# Recognition of a nuclear transport factor 2 family protein by a minibinder

The target was a bacterial nuclear transport factor 2 family protein.

Target sequence: MRKLALLLVTLTLTVSAFAESPEDAIRSLVTKQAEAWNRGDLEGFMDGYLNSDELVFTSSSRVRRGWRVTRDAYQKRYGAAKETMGTLAFSKLEVHPLGPDAAWVLGRWDLAEPKESSGGIFTLVLQRLDGKWLIVHDHTSADPSE

Starting binder: QSESDEGLTLFERAFQALLRAAYQIFQESPPGSEEARAADEMLDLLVELRRAAADDDDYYDLFQ

This is the structural model for those sequences.
């Protein structure tokens, strides 16, 4: 019966959420973001962030509020194509759950662009909302320039 | 015009299109060819223009 198959698929997704630890789910989210970036898919990269005006992204002394503002800032600086976005790698990820529905993450990013290479560290705050982990706050800093 | 409502301006979109085209020409041309060298010079200029246009902004901390 197709209803039973649909129910089983829904149950499987629900059971996977219970069987998958917060750490594994969050590492998967961050890995998928880098994969999306590296294929030139800015929308896929942005899918890791809470799609809301409540998203907060900070860097240096600047505060950006909102998913759309953040996405547009990324597009302005890096474009939305493989040729311009460069190659992104994350490393040294530390995932720190704060119960079943919240976590913070510390990590390193490295970006190789056609004419520039850069890197630094980030701190993320994540919430599990409607069964999905999303970044609700991102603070990112850069290594000093030479 | 609000950055949250409209995305990139015409100038910003044109800049990214030029950057993409220069990168493609550089990647697809034989190393050392006139086309590769011209694209490499164009890339250098586009990067410099972006840096100069962003001198009052924190562009370097955006992804970072």
């Amino acid at each position: 019966m197709r209803k039973l198959a649909l129910l089983l698929v829904t149950l499987t997704l629900t059971v996977s959420a219970f069987a998958e630890s917060p750490e594994d789910a969050i590492r998967s989210l961050v890995t998928k973001q880098a994969e999306a970036w590296n294929r030139g898919d800015l929308e896929g990269f942005m899918d890791g962030y809470l799609n809301s005006d409540e998203l907060v992204f900070t860097s240096s002394s600047r505060v950006r509020r909102g998913w759309r503002v953040t996405r547009d800032a990324y597009q302005k600086r890096y474009g939305a194509a493989k040729e311009t976005m460069g190659t992104l790698a994350f490393s040294k990820l530390e995932v720190h759950p704060l119960g079943p529905d919240a976590a913070w993450v510390l990590g390193r990013w490295d970006l190789a662009e056609p004419k520039e290479s850069s890197g630094g560290i980030f701190t993320l705050v994540l919430q599990r909302l409607d069964g999905k982990w999303l970044i609700v706050h991102d603070h990112t800093s850069a290594d000093p320039s030479e | 015009q609000s950055e949250s409502d409209e995305g990139l301006t015409l100038f910003e979109r044109a800049f990214q299109a030029l950057l993409r085209a220069a990168y493609q020409i550089f990647q697809e041309s034989p190393p050392g060819s006139e086309e590769a060298r011209a694209a490499d010079e164009m890339l250098d200029l586009l990067v410099e223009l972006r840096r100069a246009a962003a001198d009052d902004d924190d562009y370097y901390d955006l992804f970072q």

Nothing was assayed; every structure and every effect on binding was predicted by a model.

## The helices and their flanking loops

For the first trial's L19Y, Q24N and Y59D, predicted binding was higher than for the starting binder. In the first helix, Tyr19 and Asn24 kept their predecessors' contacts with target Thr84 and Glu83, respectively. In the C-terminal loop, Asp59 replaced an unengaged tyrosine and grazed target Arg62 and Arg64, suggesting a favorable pairing of charges. No edit could be credited alone, and all were carried forward as the reference, the best design so far.

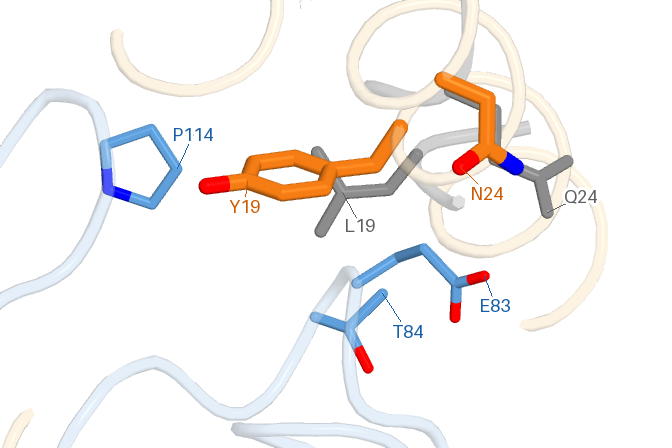
L19Y and Q24N beside target Glu83, Thr84 and Pro114, with old side chains gray, new ones orange and target residues blue. Here and below, any dashes link polar atoms that lie close in one sampled model; some don't hold up in repeat predictions, and the text doesn't count them.

Binding was modelled for S4Q, R51I and D58S, which hurt it severely. Binder Arg51 had formed a salt bridge with target Glu116, Asp58 had lain near target Arg62 and Arg64, and Ser4 had made a backbone hydrogen bond to target Gln75. Losing complementary charges may have mattered, but the variant could not be placed reliably and was discarded.

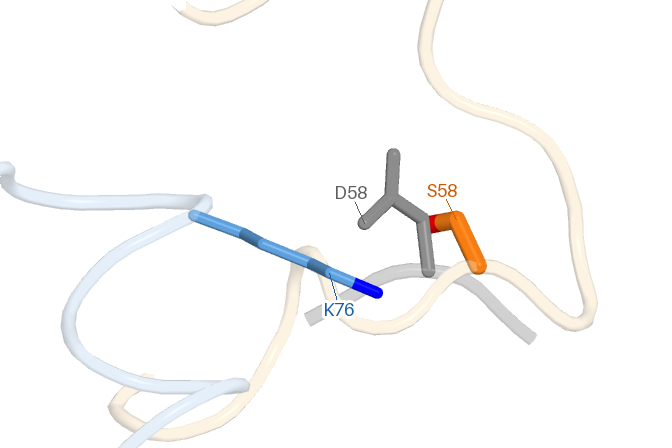
D58S with target Lys76.

Y19V, R51K and F63L were predicted to render the binder less potent than the reference and were dropped. Val19 still met target Thr84, but Lys51 only brushed target Glu116. Binder Phe63 had occupied a largely aromatic target pocket, where leucine retained Trp37, Tyr74, Tyr78, Trp109 and Leu111 but missed Phe45 and Leu88. Poorer filling of this pocket was a plausible cause.

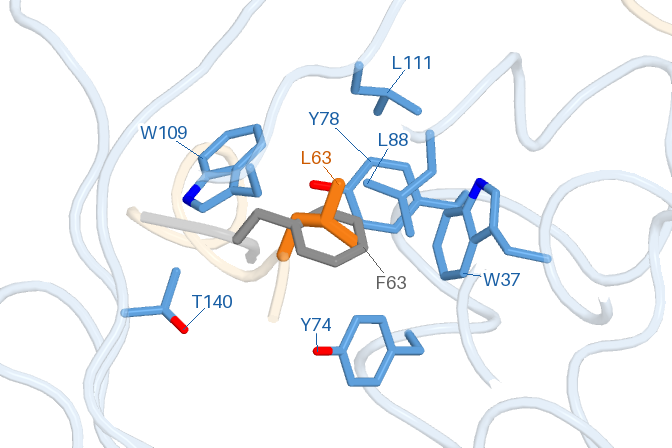
F63L among target Trp37, Tyr74, Tyr78, Leu88 and Trp109.

The computed outcome of V47R and R51E was a greatly destabilized complex, so the reference stood. Binder Val47 had rested against target Lys115 and Glu116. Reversing the charge at position 51 would set an acid opposite Glu116, and arginine might crowd position 47, although no trustworthy pose emerged to confirm either idea.

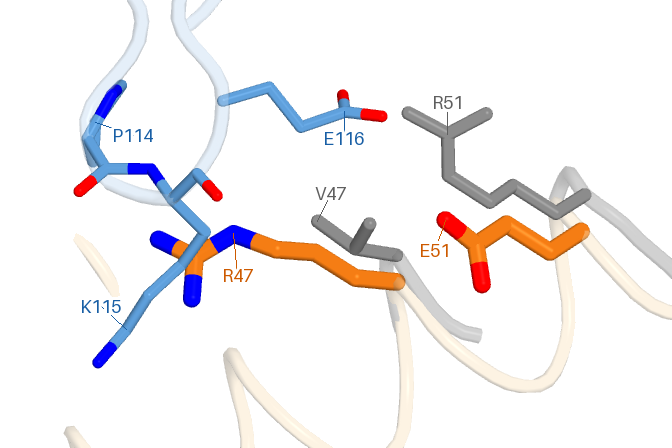
V47R and R51E laid onto the reference pose, beside target Pro114, Lys115 and Glu116.

## The C-terminal loop and the aromatic pocket

Judged against the reference, E6H, D57Y and L62R conferred diminished predicted binding and were not kept. Binder positions 6 and 57 had little or no contact either way. Leu62 had nestled against target Phe57, Arg64, Ala73 and Tyr74; arginine gave up that packing and approached target Arg77, probably adding repulsion.

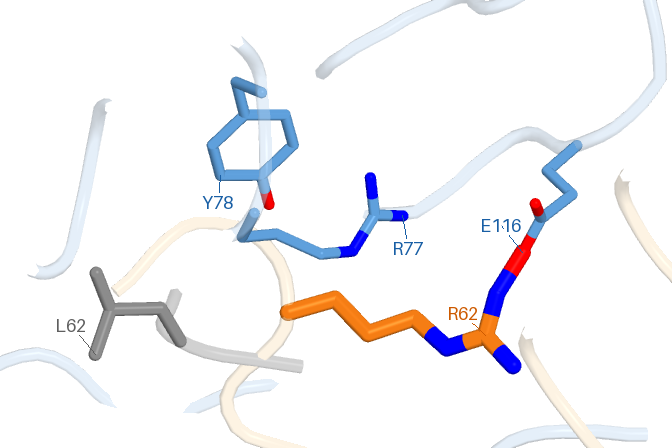
L62R near target Arg77, Tyr78 and Glu116, with the old binder laid onto the new pose.

Given Q16H and L62I, predicted binding rose. His16 preserved glutamine's hydrogen bonds to the backbone of target Gln75 and Lys76 while adding packing against Tyr78 and Gly79. Ile62 kept leucine's neighbors and also leaned on target Tyr78, its backbone hydrogen bond moving from that residue to target Ser59. Either edit may have improved the fit, and both entered the reference.

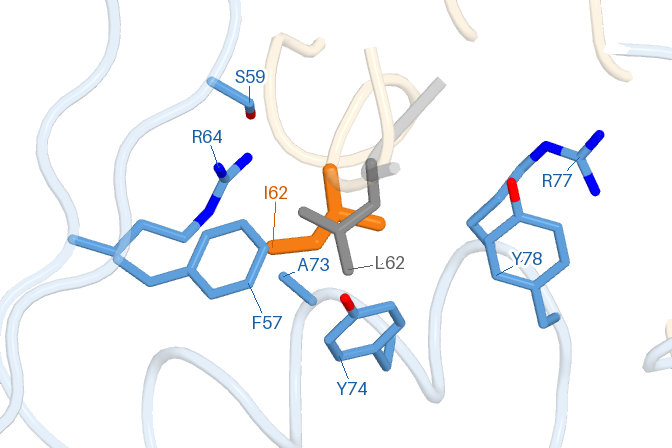
L62I among target Phe57, Ser59, Arg64, Tyr74 and Tyr78.

For D59I, F63W and Q64S, predicted binding was roughly steady, and the reference was retained. Ile59 surrendered the salt bridges that aspartate by now made with target Arg62, Arg64 and Lys76, and Ser64 lost a backbone hydrogen bond to target Ser60. The larger Trp63 additionally reached target Leu88 and Thr140 and hydrogen-bonded to Tyr74. Gains and losses may have cancelled.

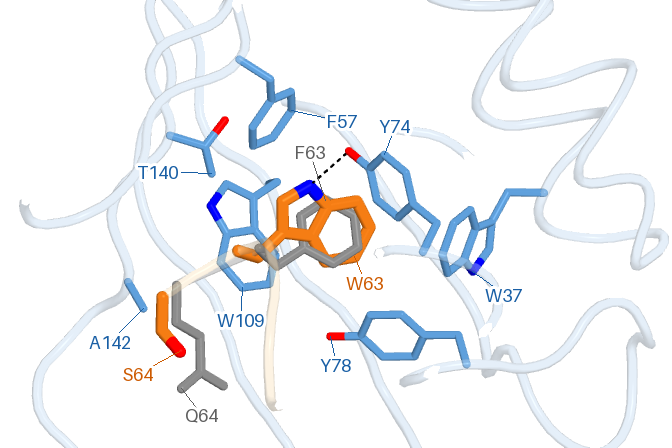
F63W and Q64S with target Trp37, Tyr74, Trp109, Thr140 and Ala142.

Binding was computed for D40S, F63P and Q64L, which helped it. The pocket changed occupants: Pro63 sat against target Ser59, Trp109 and Thr140, while Leu64, whose predecessor had touched target Ala142, settled among Trp37, Phe45, Tyr74, Leu88, Trp109 and Leu111. Proline's restricted backbone may have steered the terminal leucine into these nonpolar surroundings. Ser40 replaced a salt bridge to target Lys115 with a hydrogen bond. The edits joined the reference together, their separate contributions unresolved.

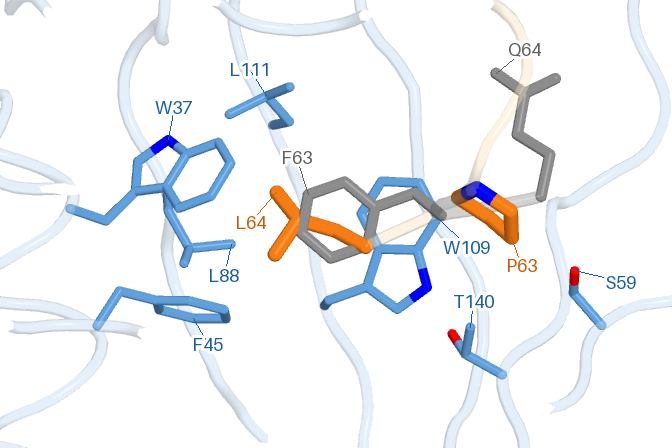
F63P and Q64L among target Trp37, Phe45, Ser59, Leu88 and Trp109.

## The periphery and the chain ends

S4A, R37I and E41R were predicted to leave the binder about as potent as the reference and were not adopted. Ala4 hydrogen-bonded through its backbone to target Gln75, which serine had only skimmed. Binder positions 37 and 41 had no lasting target contact before or after, which probably explained their tolerance of altered charge.

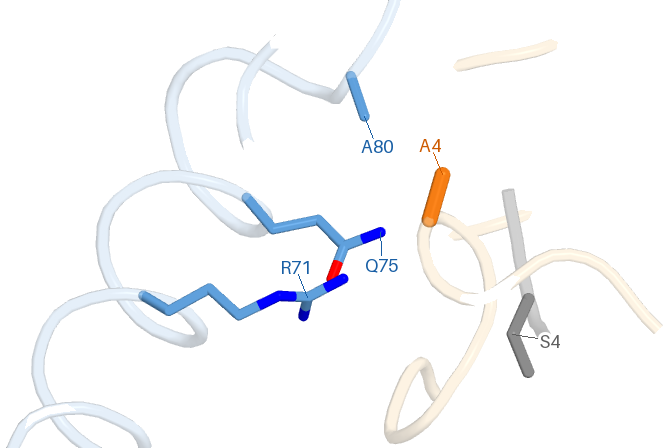
S4A near target Arg71, Gln75 and Ala80, with the old binder laid onto the new pose.

The modelled outcome of D5E, E41R and R51K was a complex of essentially unchanged stability, so the reference remained. Binder positions 5 and 41 stayed unengaged, while Lys51 lost arginine's salt bridge to target Glu116. That bridge therefore seemed dispensable, at least while the position remained positive.

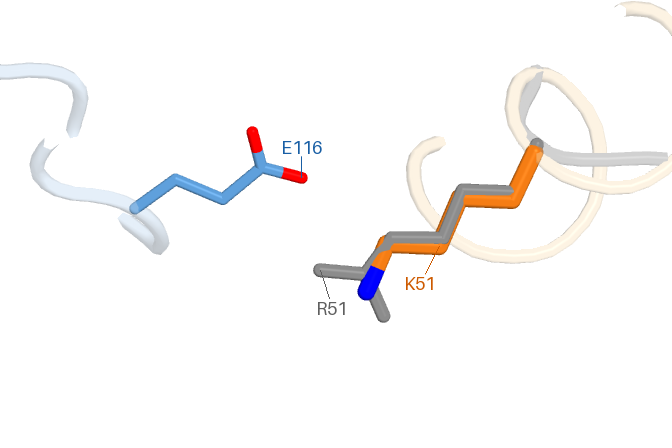
R51K opposite target Glu116.

Judged against the reference, D59Y and L64Q conferred sharply diminished predicted binding and were rejected. Tyr59 lost all of aspartate's salt bridges, and Gln64 made only glancing contacts where leucine had fitted closely. A polar amide is costly to bury among hydrocarbons. Since Asp59 had earlier been replaced without net harm, L64Q was the likelier cause, though it was not isolated.

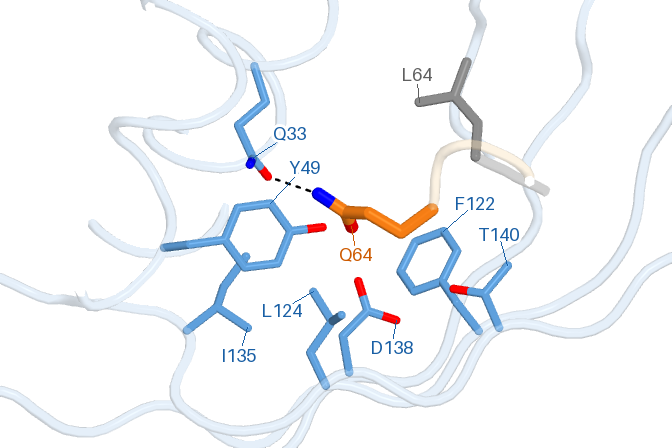
L64Q with target Gln33, Tyr49, Phe122 and Thr140, the old binder laid onto the new pose.

Given S4A and E28A, predicted binding stayed about level, and neither edit was kept. Binder position 4 lost only a faint touch on target Gln75, and position 28 had no steady partner to lose.

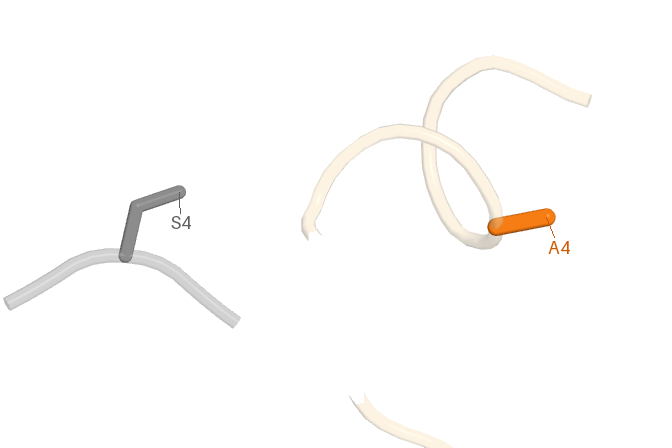
S4A with the old binder laid onto the new pose and no target residue close enough to draw.

For E3P, S4A and A21E, computed binding was nearly steady, leaving the reference in place. Pro3 gave up a marginal contact with target Arg71, Ala4 made a backbone hydrogen bond to target Gln75, and binder position 21 remained off the interface. These N-terminal side chains appeared to contribute little.

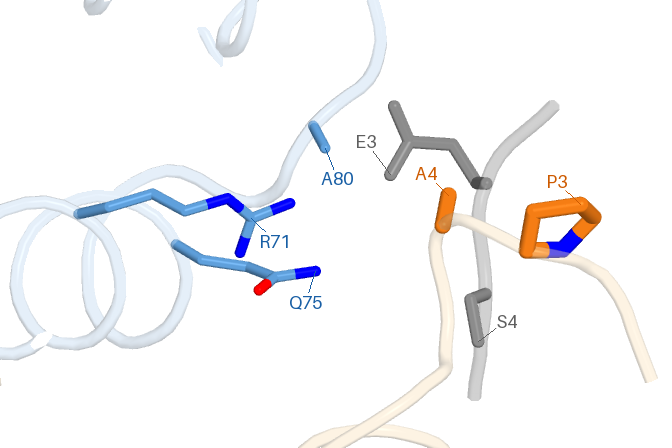
S4A and E3P near target Arg71, Gln75 and Ala80.

## The pocket entrance and its surroundings

Binding was modelled for D59Y, P63F and L64Q, which hurt it. These edits restored the starting residues and were not retained. Phe63 returned to the pocket but missed target Phe45 and Leu111, both reached by Leu64, while Gln64 lay against target Trp109 and Ala142. Tyr59 formed no salt bridges. Partial refilling by phenylalanine may explain why the loss was milder than with D59Y and L64Q alone.

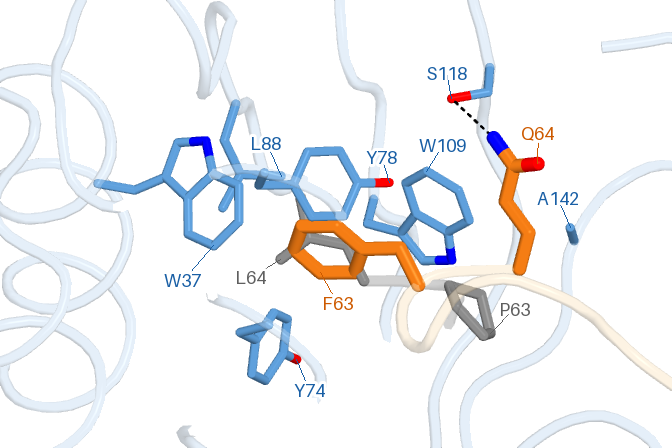
P63F and L64Q with target Trp37, Tyr74, Trp109, Ser118 and Ala142.

E12M, D59W and P63W were predicted to render the binder far less potent than the reference and were discarded. Met12 kept glutamate's packing against target Lys76, but Trp59 forfeited aspartate's salt bridges. Trp63 spread along target Trp109, Thr140, Ser141 and Ala142 and took over the backbone hydrogen bond to target Tyr74 from binder Leu64. Lost charge pairing and a shifted tail may both have contributed.

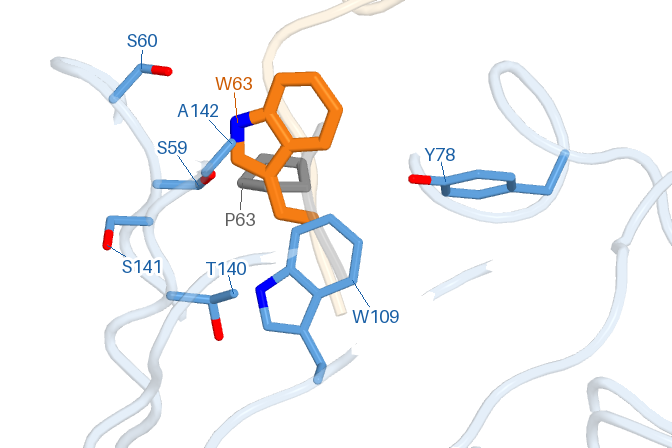
P63W beside target Trp109, Thr140, Ser141 and Ala142.

The predicted outcome of Y23N and P63V was a destabilized complex, and neither edit was kept. Asn23 traded tyrosine's packing against target Glu83 and Pro114 for a hydrogen bond to the Glu83 backbone. Val63, like tryptophan, took over Leu64's hydrogen bond to target Tyr74, and binder Ile62 lost its own to target Tyr78. This was consistent with proline holding the tail in register, although Y23N could also have been responsible.

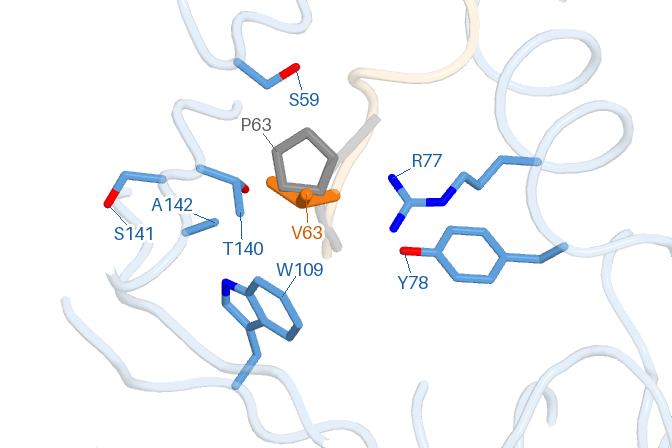
P63V with target Ser59, Tyr78, Trp109, Thr140 and Ser141.

## The whole interface

The best design came from the eighth trial and carried Q16H, L19Y, Q24N, D40S, Y59D, L62I, F63P and Q64L. Its predicted binding was far better than the starting binder's, and its interface was modelled with confidence.

Final binder: QSESDEGLTLFERAFHALYRAAYNIFQESPPGSEEARAASEMLDLLVELRRAAADDDDDYDIPL

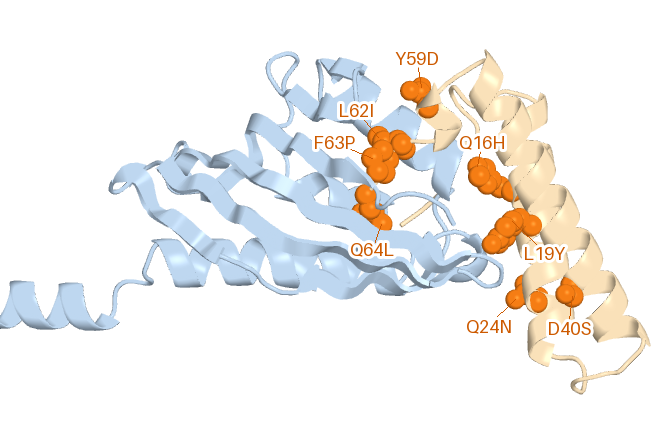
The final complex, with the target pale blue, the binder pale orange and side chains that differ from the start as orange spheres.

Because edits always came in groups, individual preferences remained inferences. Above all, the predictions favored a nonpolar side chain in the target pocket around Trp37, Tyr74 and Trp109, best supplied by binder Leu64 following Pro63 and an aliphatic Ile62. They also favored aspartates at binder positions 57 to 59, facing target Arg62, Arg64 and Lys76. Along the helices, the preferred design placed rings at positions 16, 19 and 23, Ser40, Asp44 and a compact Val47 beside target Lys115, and basic residues at 50 and 51 near target Glu116.

The predictions disfavored combinations that put arginine at binder position 47 or 62, removed the positive charge at 51, set bulky aromatics in the acidic stretch or, once Leu64 held the pocket, replaced Pro63 or made position 64 polar.